# Editing an antibody Fv against a DUF86 protein

The target was a DUF86 domain-containing protein from Nitrobacteraceae, and the sequence used may be just one domain of it. The binder was an antibody Fv. Residues are numbered sequentially along each chain, not by an antibody numbering scheme.

Target sequence: MPPSLGDRLTHIATAIQNIRGALAGRVLGDLQSDPVLLAAVERFLERISETSRHIPQDLKASEPTINWRRLADFGNWLRHGYHATDAGLL

Starting design: VH: QVQLKESGPGLVAPSQSLSITCTVSGFSLDLEIIHWVRQPPGKGLEWLGMMLFNGETRYNSALKSRLSISKDNSKSQVFLKMNSLQTDDTAMYYCASTSLILSPGNVYWGQGTSVTVSS VL: DIVMTQSPSSLAMSVGQKVTMNCKSSQSLFSSEDGKDVLAWYQQKPGQSPKLLIYFASTRKSGVPDRFIGSGSGTDFTLTISSVEAEDLADYFCQQEMGFIWTFGGGTKVEIK

All the structures were predictions, and every effect on binding was judged by computation rather than experiment.

The starting design sat on a mostly helical surface. Heavy Leu31, Phe53 and Leu100 covered a hydrophobic patch that included the target's Leu23, Leu38, Val41, Leu45 and Phe74, while heavy Ile101 reached target Ile16. Heavy Leu52, Glu56 and Arg58 gathered around target Trp77. The light chain lay along the target's stretch from Trp68 to Asp73. Salt bridges joined heavy Asp30 to target Arg20 and light Glu97 to target Arg70.

This design was the first baseline. Each round was built on the baseline, the best design up to that point, and compared with it.

Round 1. Heavy Phe53 to Trp was predicted to be damaging. In CDR-H2, the phenyl ring had nestled among the target's Leu31, Leu38, Val41, Glu42, Leu45 and Phe74, with a backbone hydrogen bond to target Gln32. The variant could not be placed reliably on the target, so its contacts are unknown. A reasonable inference is that such an enclosed site suited a single ring and had little room for the larger indole. Phe53 stayed.

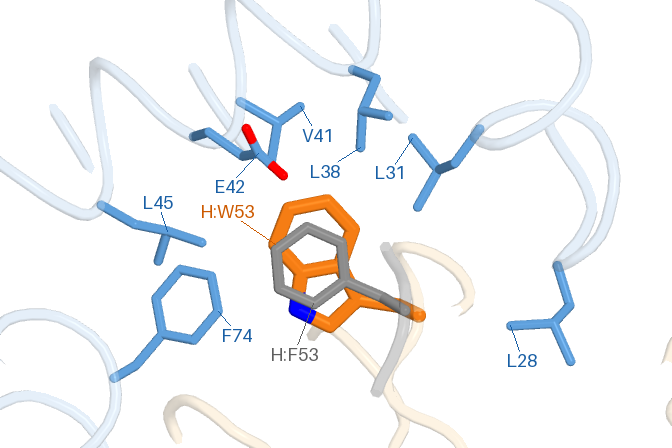
Heavy Phe53 to Trp, with the old side chain in gray, the new one in orange and target residues, including Leu38, Val41, Leu45 and Phe74, in blue. Throughout, dashed lines are the polar contacts of just the one model drawn; the text follows the consensus of the predictions, so the two can differ.

Round 2. Heavy Ser28 to Pro, heavy Arg58 to Tyr and light Glu97 to Gly together scored far below the baseline. Ser28 had made no consistent contact, Arg58 had rested against target Trp77, and Glu97 had paired with target Arg70. No dependable model of the complex emerged. Glycine cannot form that salt bridge, which makes it a plausible culprit, but proline also restricts a loop's backbone and tyrosine removes a charge. The blame could not be divided, and all three were dropped.

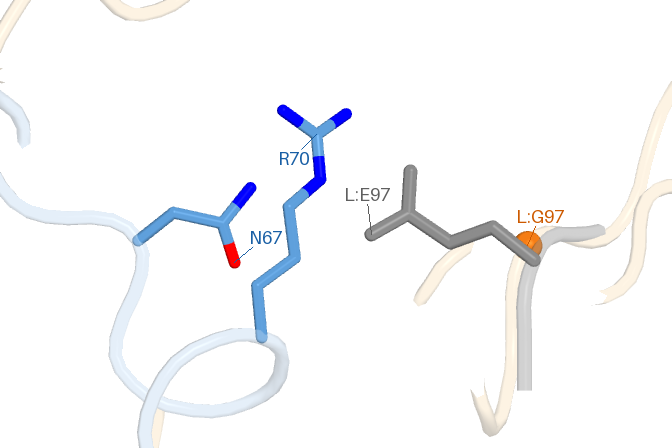
Light Glu97 to Gly near target Asn67 and Arg70, with the variant laid onto the earlier design's pose.

Round 3. The combination of heavy Leu31 to Phe, heavy Arg58 to Tyr and light Leu29 to Glu scored below the baseline. Heavy Leu31, in CDR-H1, had fitted against the target's Leu23, Val41 and Leu45, whereas light Leu29 had only grazed target Arg69. The binding position was again uncertain. A rigid ring may have crowded the space that suited leucine, or the loss of Arg58 beside target Trp77 may have mattered. Neither was tested alone, and the baseline stood.

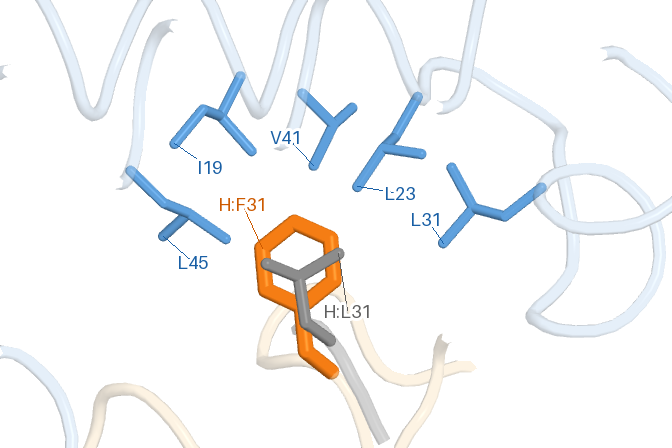
Heavy Leu31 to Phe among the target's Ile19, Leu23, Leu31, Val41 and Leu45.

Round 4. Light Glu33 to Asp was predicted to be tolerated, scoring about level with the baseline. In CDR-L1, the glutamate had made a backbone hydrogen bond to target Lys60 and leaned on target Trp68 and Ala72. The shorter aspartate formed a salt bridge with Lys60 and kept Trp68, but left Ala72. Heavy Leu102 also gained a backbone hydrogen bond to target Asn67. Gains and losses apparently balanced, and the substitution was not adopted in this round.

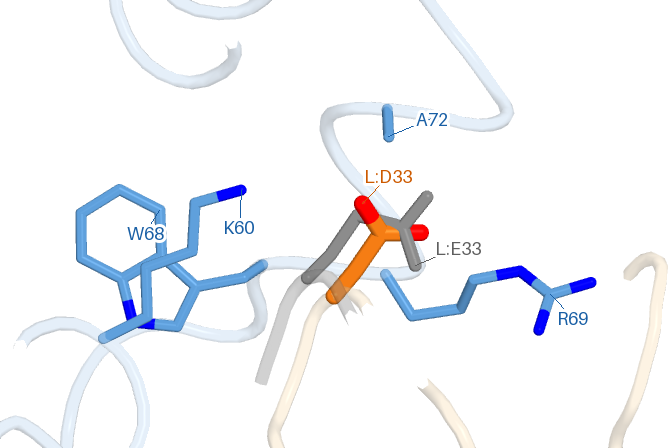
Light Glu33 to Asp beside target Lys60, Trp68, Arg69 and Ala72.

Round 5. With light Ser31 to Glu, the design scored below the baseline. The serine had sat against target Arg69, so an acid might have seemed a natural partner, yet the variant gave no trustworthy pose. Perhaps glutamate was too long for the spot, or added too much negative charge to a loop already carrying light Glu33 and Asp34. Serine was retained.

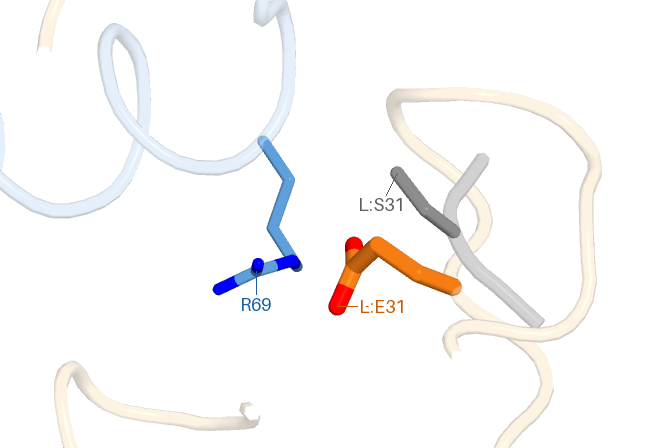
Light Ser31 to Glu next to target Arg69.

Round 6. Heavy Leu52 to Phe, heavy Glu56 to Ser and heavy Leu102 to Gly were jointly predicted to be advantageous. Phe52 met the same target residues as the leucine, Phe74 and Trp77, and Ser56 stayed against Trp77. Position 102, in CDR-H3, had only faint contacts before and after. Nearby, heavy Ile101 lost its contact with target Leu45 and its backbone hydrogen bond to target Asn67, and heavy Ser103 stopped packing against target Thr65. An aromatic ring may have complemented the two target rings better, and glycine may have let the loop relax, but no single substitution can take the credit. All three entered the baseline.

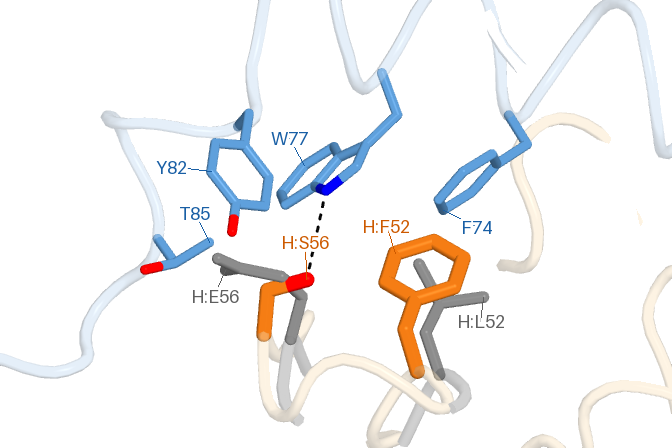
Heavy Leu52 to Phe and Glu56 to Ser, with target Phe74, Trp77, Tyr82 and Thr85.

Round 7. Light Ser32 to His scored neither above nor below the baseline to any clear degree. Both side chains only brushed target Gln57, and elsewhere heavy Phe27 lost contact with target Gly25. This position at the rim seemed to have room for a ring but little to offer it, and serine remained.

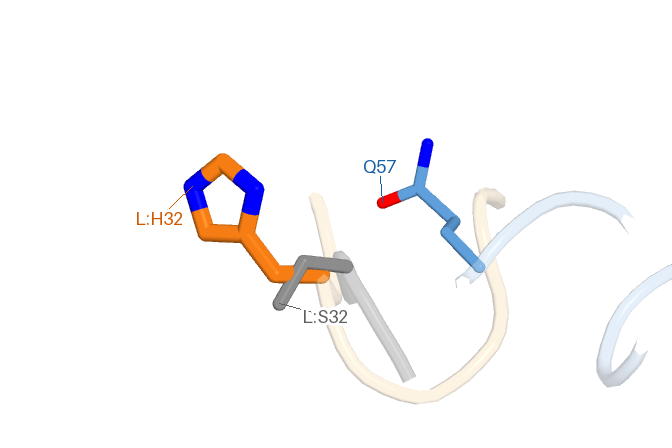
Light Ser32 to His near target Gln57.

Round 8. Heavy Thr57 to Asn was predicted to be neutral. The threonine, in CDR-H2, had been in marginal contact with target Trp77 and Thr85, and asparagine kept just a slight touch on Trp77. A salt bridge appeared between light Glu33 and target Lys60, with no net benefit. Exchanging small polar residues this far out probably changed little, and the baseline kept Thr57.

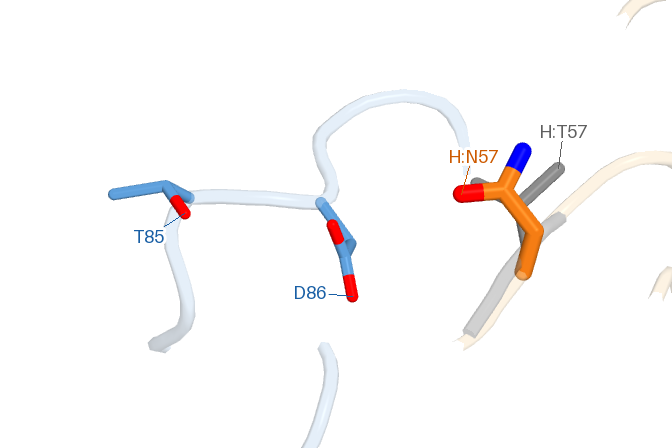
Heavy Thr57 to Asn, shown with target Thr85 and Asp86.

Round 9. Heavy Leu29 to Gln scored above the baseline. The CDR-H1 leucine had rested on target Leu23, and glutamine kept that contact while extending to target Arg20 and Ala24, where the helix gives way to a loop. This edge of the hydrophobic patch may favor a longer side chain that can lay its carbons against Leu23 and keep a polar tip near water. Gln29 was carried forward.

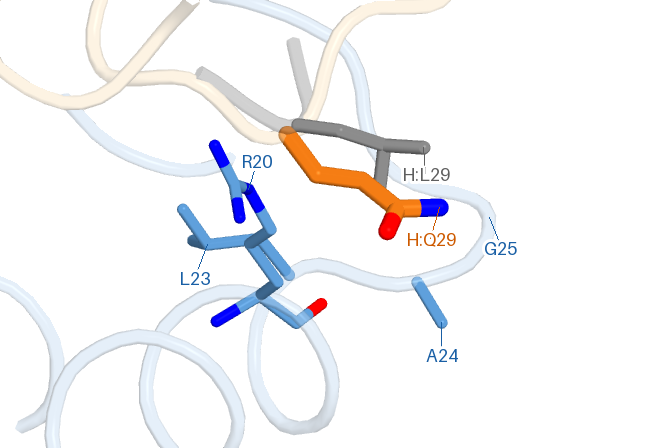
Heavy Leu29 to Gln beside target Arg20, Leu23, Ala24 and Gly25.

Round 10. Light Glu33 to Asp, made on the updated baseline, was predicted to be advantageous. Here the glutamate had lain against target Trp68, Arg69 and Ala72 without bonding to target Lys60. Aspartate kept Trp68 and formed the Lys60 salt bridge, just as in round 4. The difference may be that this time it displaced no existing hydrogen bond to the lysine. The value of a substitution can evidently depend on the rest of the design, and Asp33 now joined the baseline.

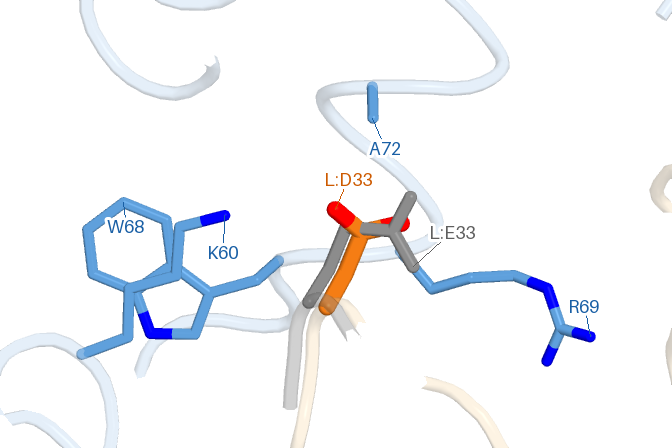
Light Glu33 to Asp in the updated design, with target Lys60, Trp68, Arg69 and Ala72.

Round 11. Light Met98 to Phe was predicted to be tolerated, with no clear gain. Both residues lay against target Arg69 from CDR-L3, and neighboring light Glu97 picked up a salt bridge to that arginine. A flexible chain and a flat ring seemed to cover Arg69 about equally well, so Met98 was left in place.

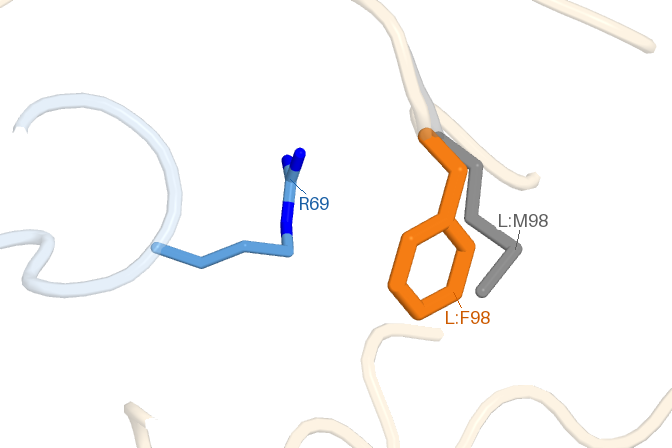
Light Met98 to Phe against target Arg69.

Round 12. For heavy Ser56 to Asp, the prediction came out above the baseline. Serine had simply sat against target Trp77, whereas aspartate held that contact and added a hydrogen bond to it. Tryptophan's ring NH is a good donor for a carboxylate. The original glutamate had shown no such bond, which suggests that side-chain length mattered along with charge. Asp56 was kept.

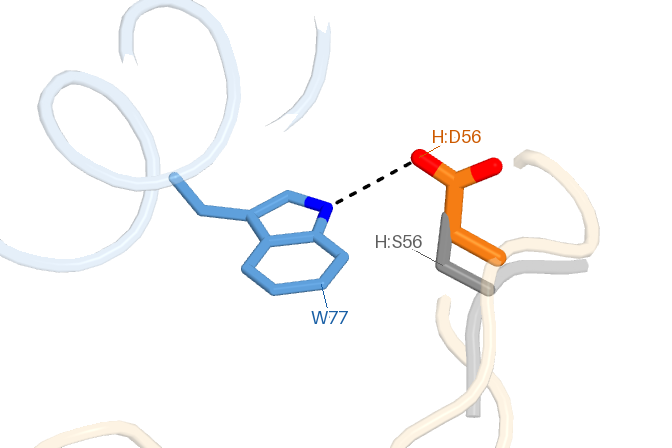
Heavy Ser56 to Asp next to target Trp77.

Round 13. Heavy Ile101 to Pro was predicted to be severely damaging. From CDR-H3, isoleucine had reached target Ile16 and Ile19. Proline kept Ile16 but exchanged Ile19 for target Leu71. Although heavy Gly102 gained a backbone hydrogen bond to target Asn67, heavy Ser28 lost its backbone bond to target Arg26 and its contacts with target Val27 and Leu28. The short, rigid ring may have shifted the heavy chain enough to loosen CDR-H1. Isoleucine stayed.

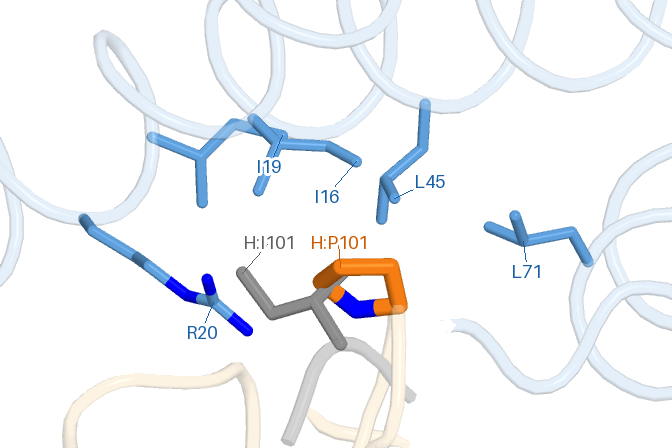
Heavy Ile101 to Pro among target Ile16, Ile19, Arg20, Leu45 and Leu71.

Round 14. Heavy Gln29 to Ile scored far below the baseline. Glutamine had lain across target Leu23 and Ala24, but isoleucine only skimmed target Arg20 and Leu23. Heavy Ile101 also lost target Ile19, while heavy Asn73 moved from target Gly29 to Ser33 and heavy Phe27 met target Arg26. Leucine and glutamine had both reached Leu23 well, so isoleucine's branching close to the backbone is a likelier problem than hydrophobicity alone. The baseline kept Gln29.

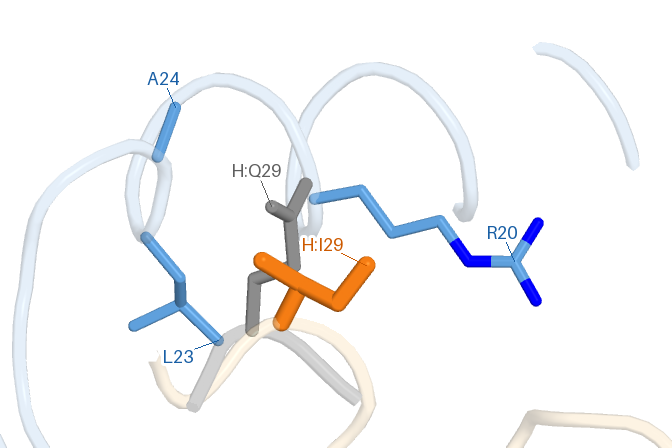
Heavy Gln29 to Ile near target Arg20, Leu23 and Ala24.

Round 15. Heavy Thr98 to Val, heavy Ser99 to Arg and light Ser31 to Ala were together predicted to be damaging. Val98 sat more firmly against target Arg70 than threonine had, Arg99 preserved the backbone hydrogen bond to Arg70, and Ala31 still touched target Arg69. Farther off, heavy Phe27 traded target Gly25 for Leu23, Arg26 and Val27, and heavy Ser28 lost its backbone bond to Arg26 and its contact with Val27. A new positive charge near Arg70 could have been unfavorable, but the local contacts do not explain the result. None of the three was kept.

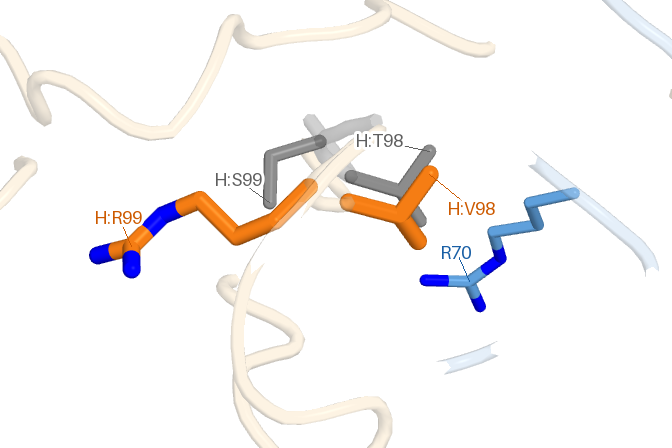
Heavy Ser99 to Arg and Thr98 to Val beside target Arg70.

The best design overall came from round 12. It differed from the start by heavy Gln29, Phe52, Asp56 and Gly102 and light Asp33. It scored far above the starting design, and its interface was predicted with confidence.

Final design: VH: QVQLKESGPGLVAPSQSLSITCTVSGFSQDLEIIHWVRQPPGKGLEWLGMMFFNGDTRYNSALKSRLSISKDNSKSQVFLKMNSLQTDDTAMYYCASTSLIGSPGNVYWGQGTSVTVSS VL: DIVMTQSPSSLAMSVGQKVTMNCKSSQSLFSSDDGKDVLAWYQQKPGQSPKLLIYFASTRKSGVPDRFIGSGSGTDFTLTISSVEAEDLADYFCQQEMGFIWTFGGGTKVEIK

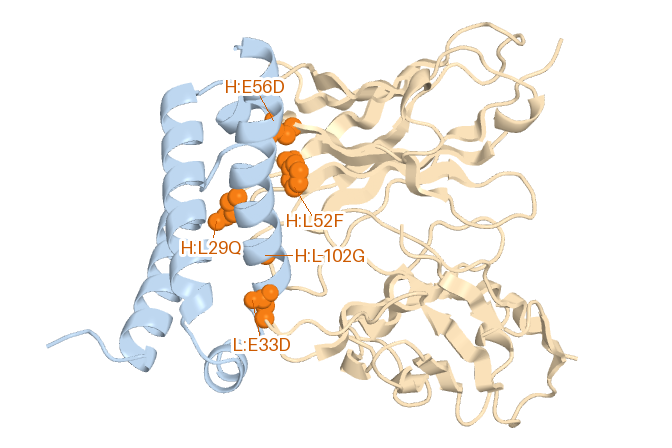
The whole final complex, with the target in pale blue, the binder in pale orange and the side chains that differ from the start as orange spheres.

For this target, the predictions favor a hydrophobic core of closely fitted side chains. Heavy Phe53 filled the site around target Leu38, Val41, Leu45 and Phe74, flanked by heavy Leu31 and Leu100, while heavy Ile101 reached target Ile16 and Ile19. At the core's edge, they favor a long, unbranched polar residue, heavy Gln29, over target Leu23 and Ala24. Around target Trp77, they favor a short acid at heavy 56, accompanied in the best design by Phe52 and Arg58, whose individual contributions were not isolated.

The target's basic residues were best met by precisely placed acids: heavy Asp30 for Arg20, light Glu97 for Arg70 and light Asp33 for Lys60, though the last helped only in the later design. Light 32, light 98 and heavy 57 each accepted the alternative tried. The predictions argue against Trp at heavy 53, Pro at heavy 101, Ile at heavy 29 and Glu at light 31. They also suggest protecting the backbone bond between heavy Ser28 and target Arg26, which was lost in two lower-scoring variants.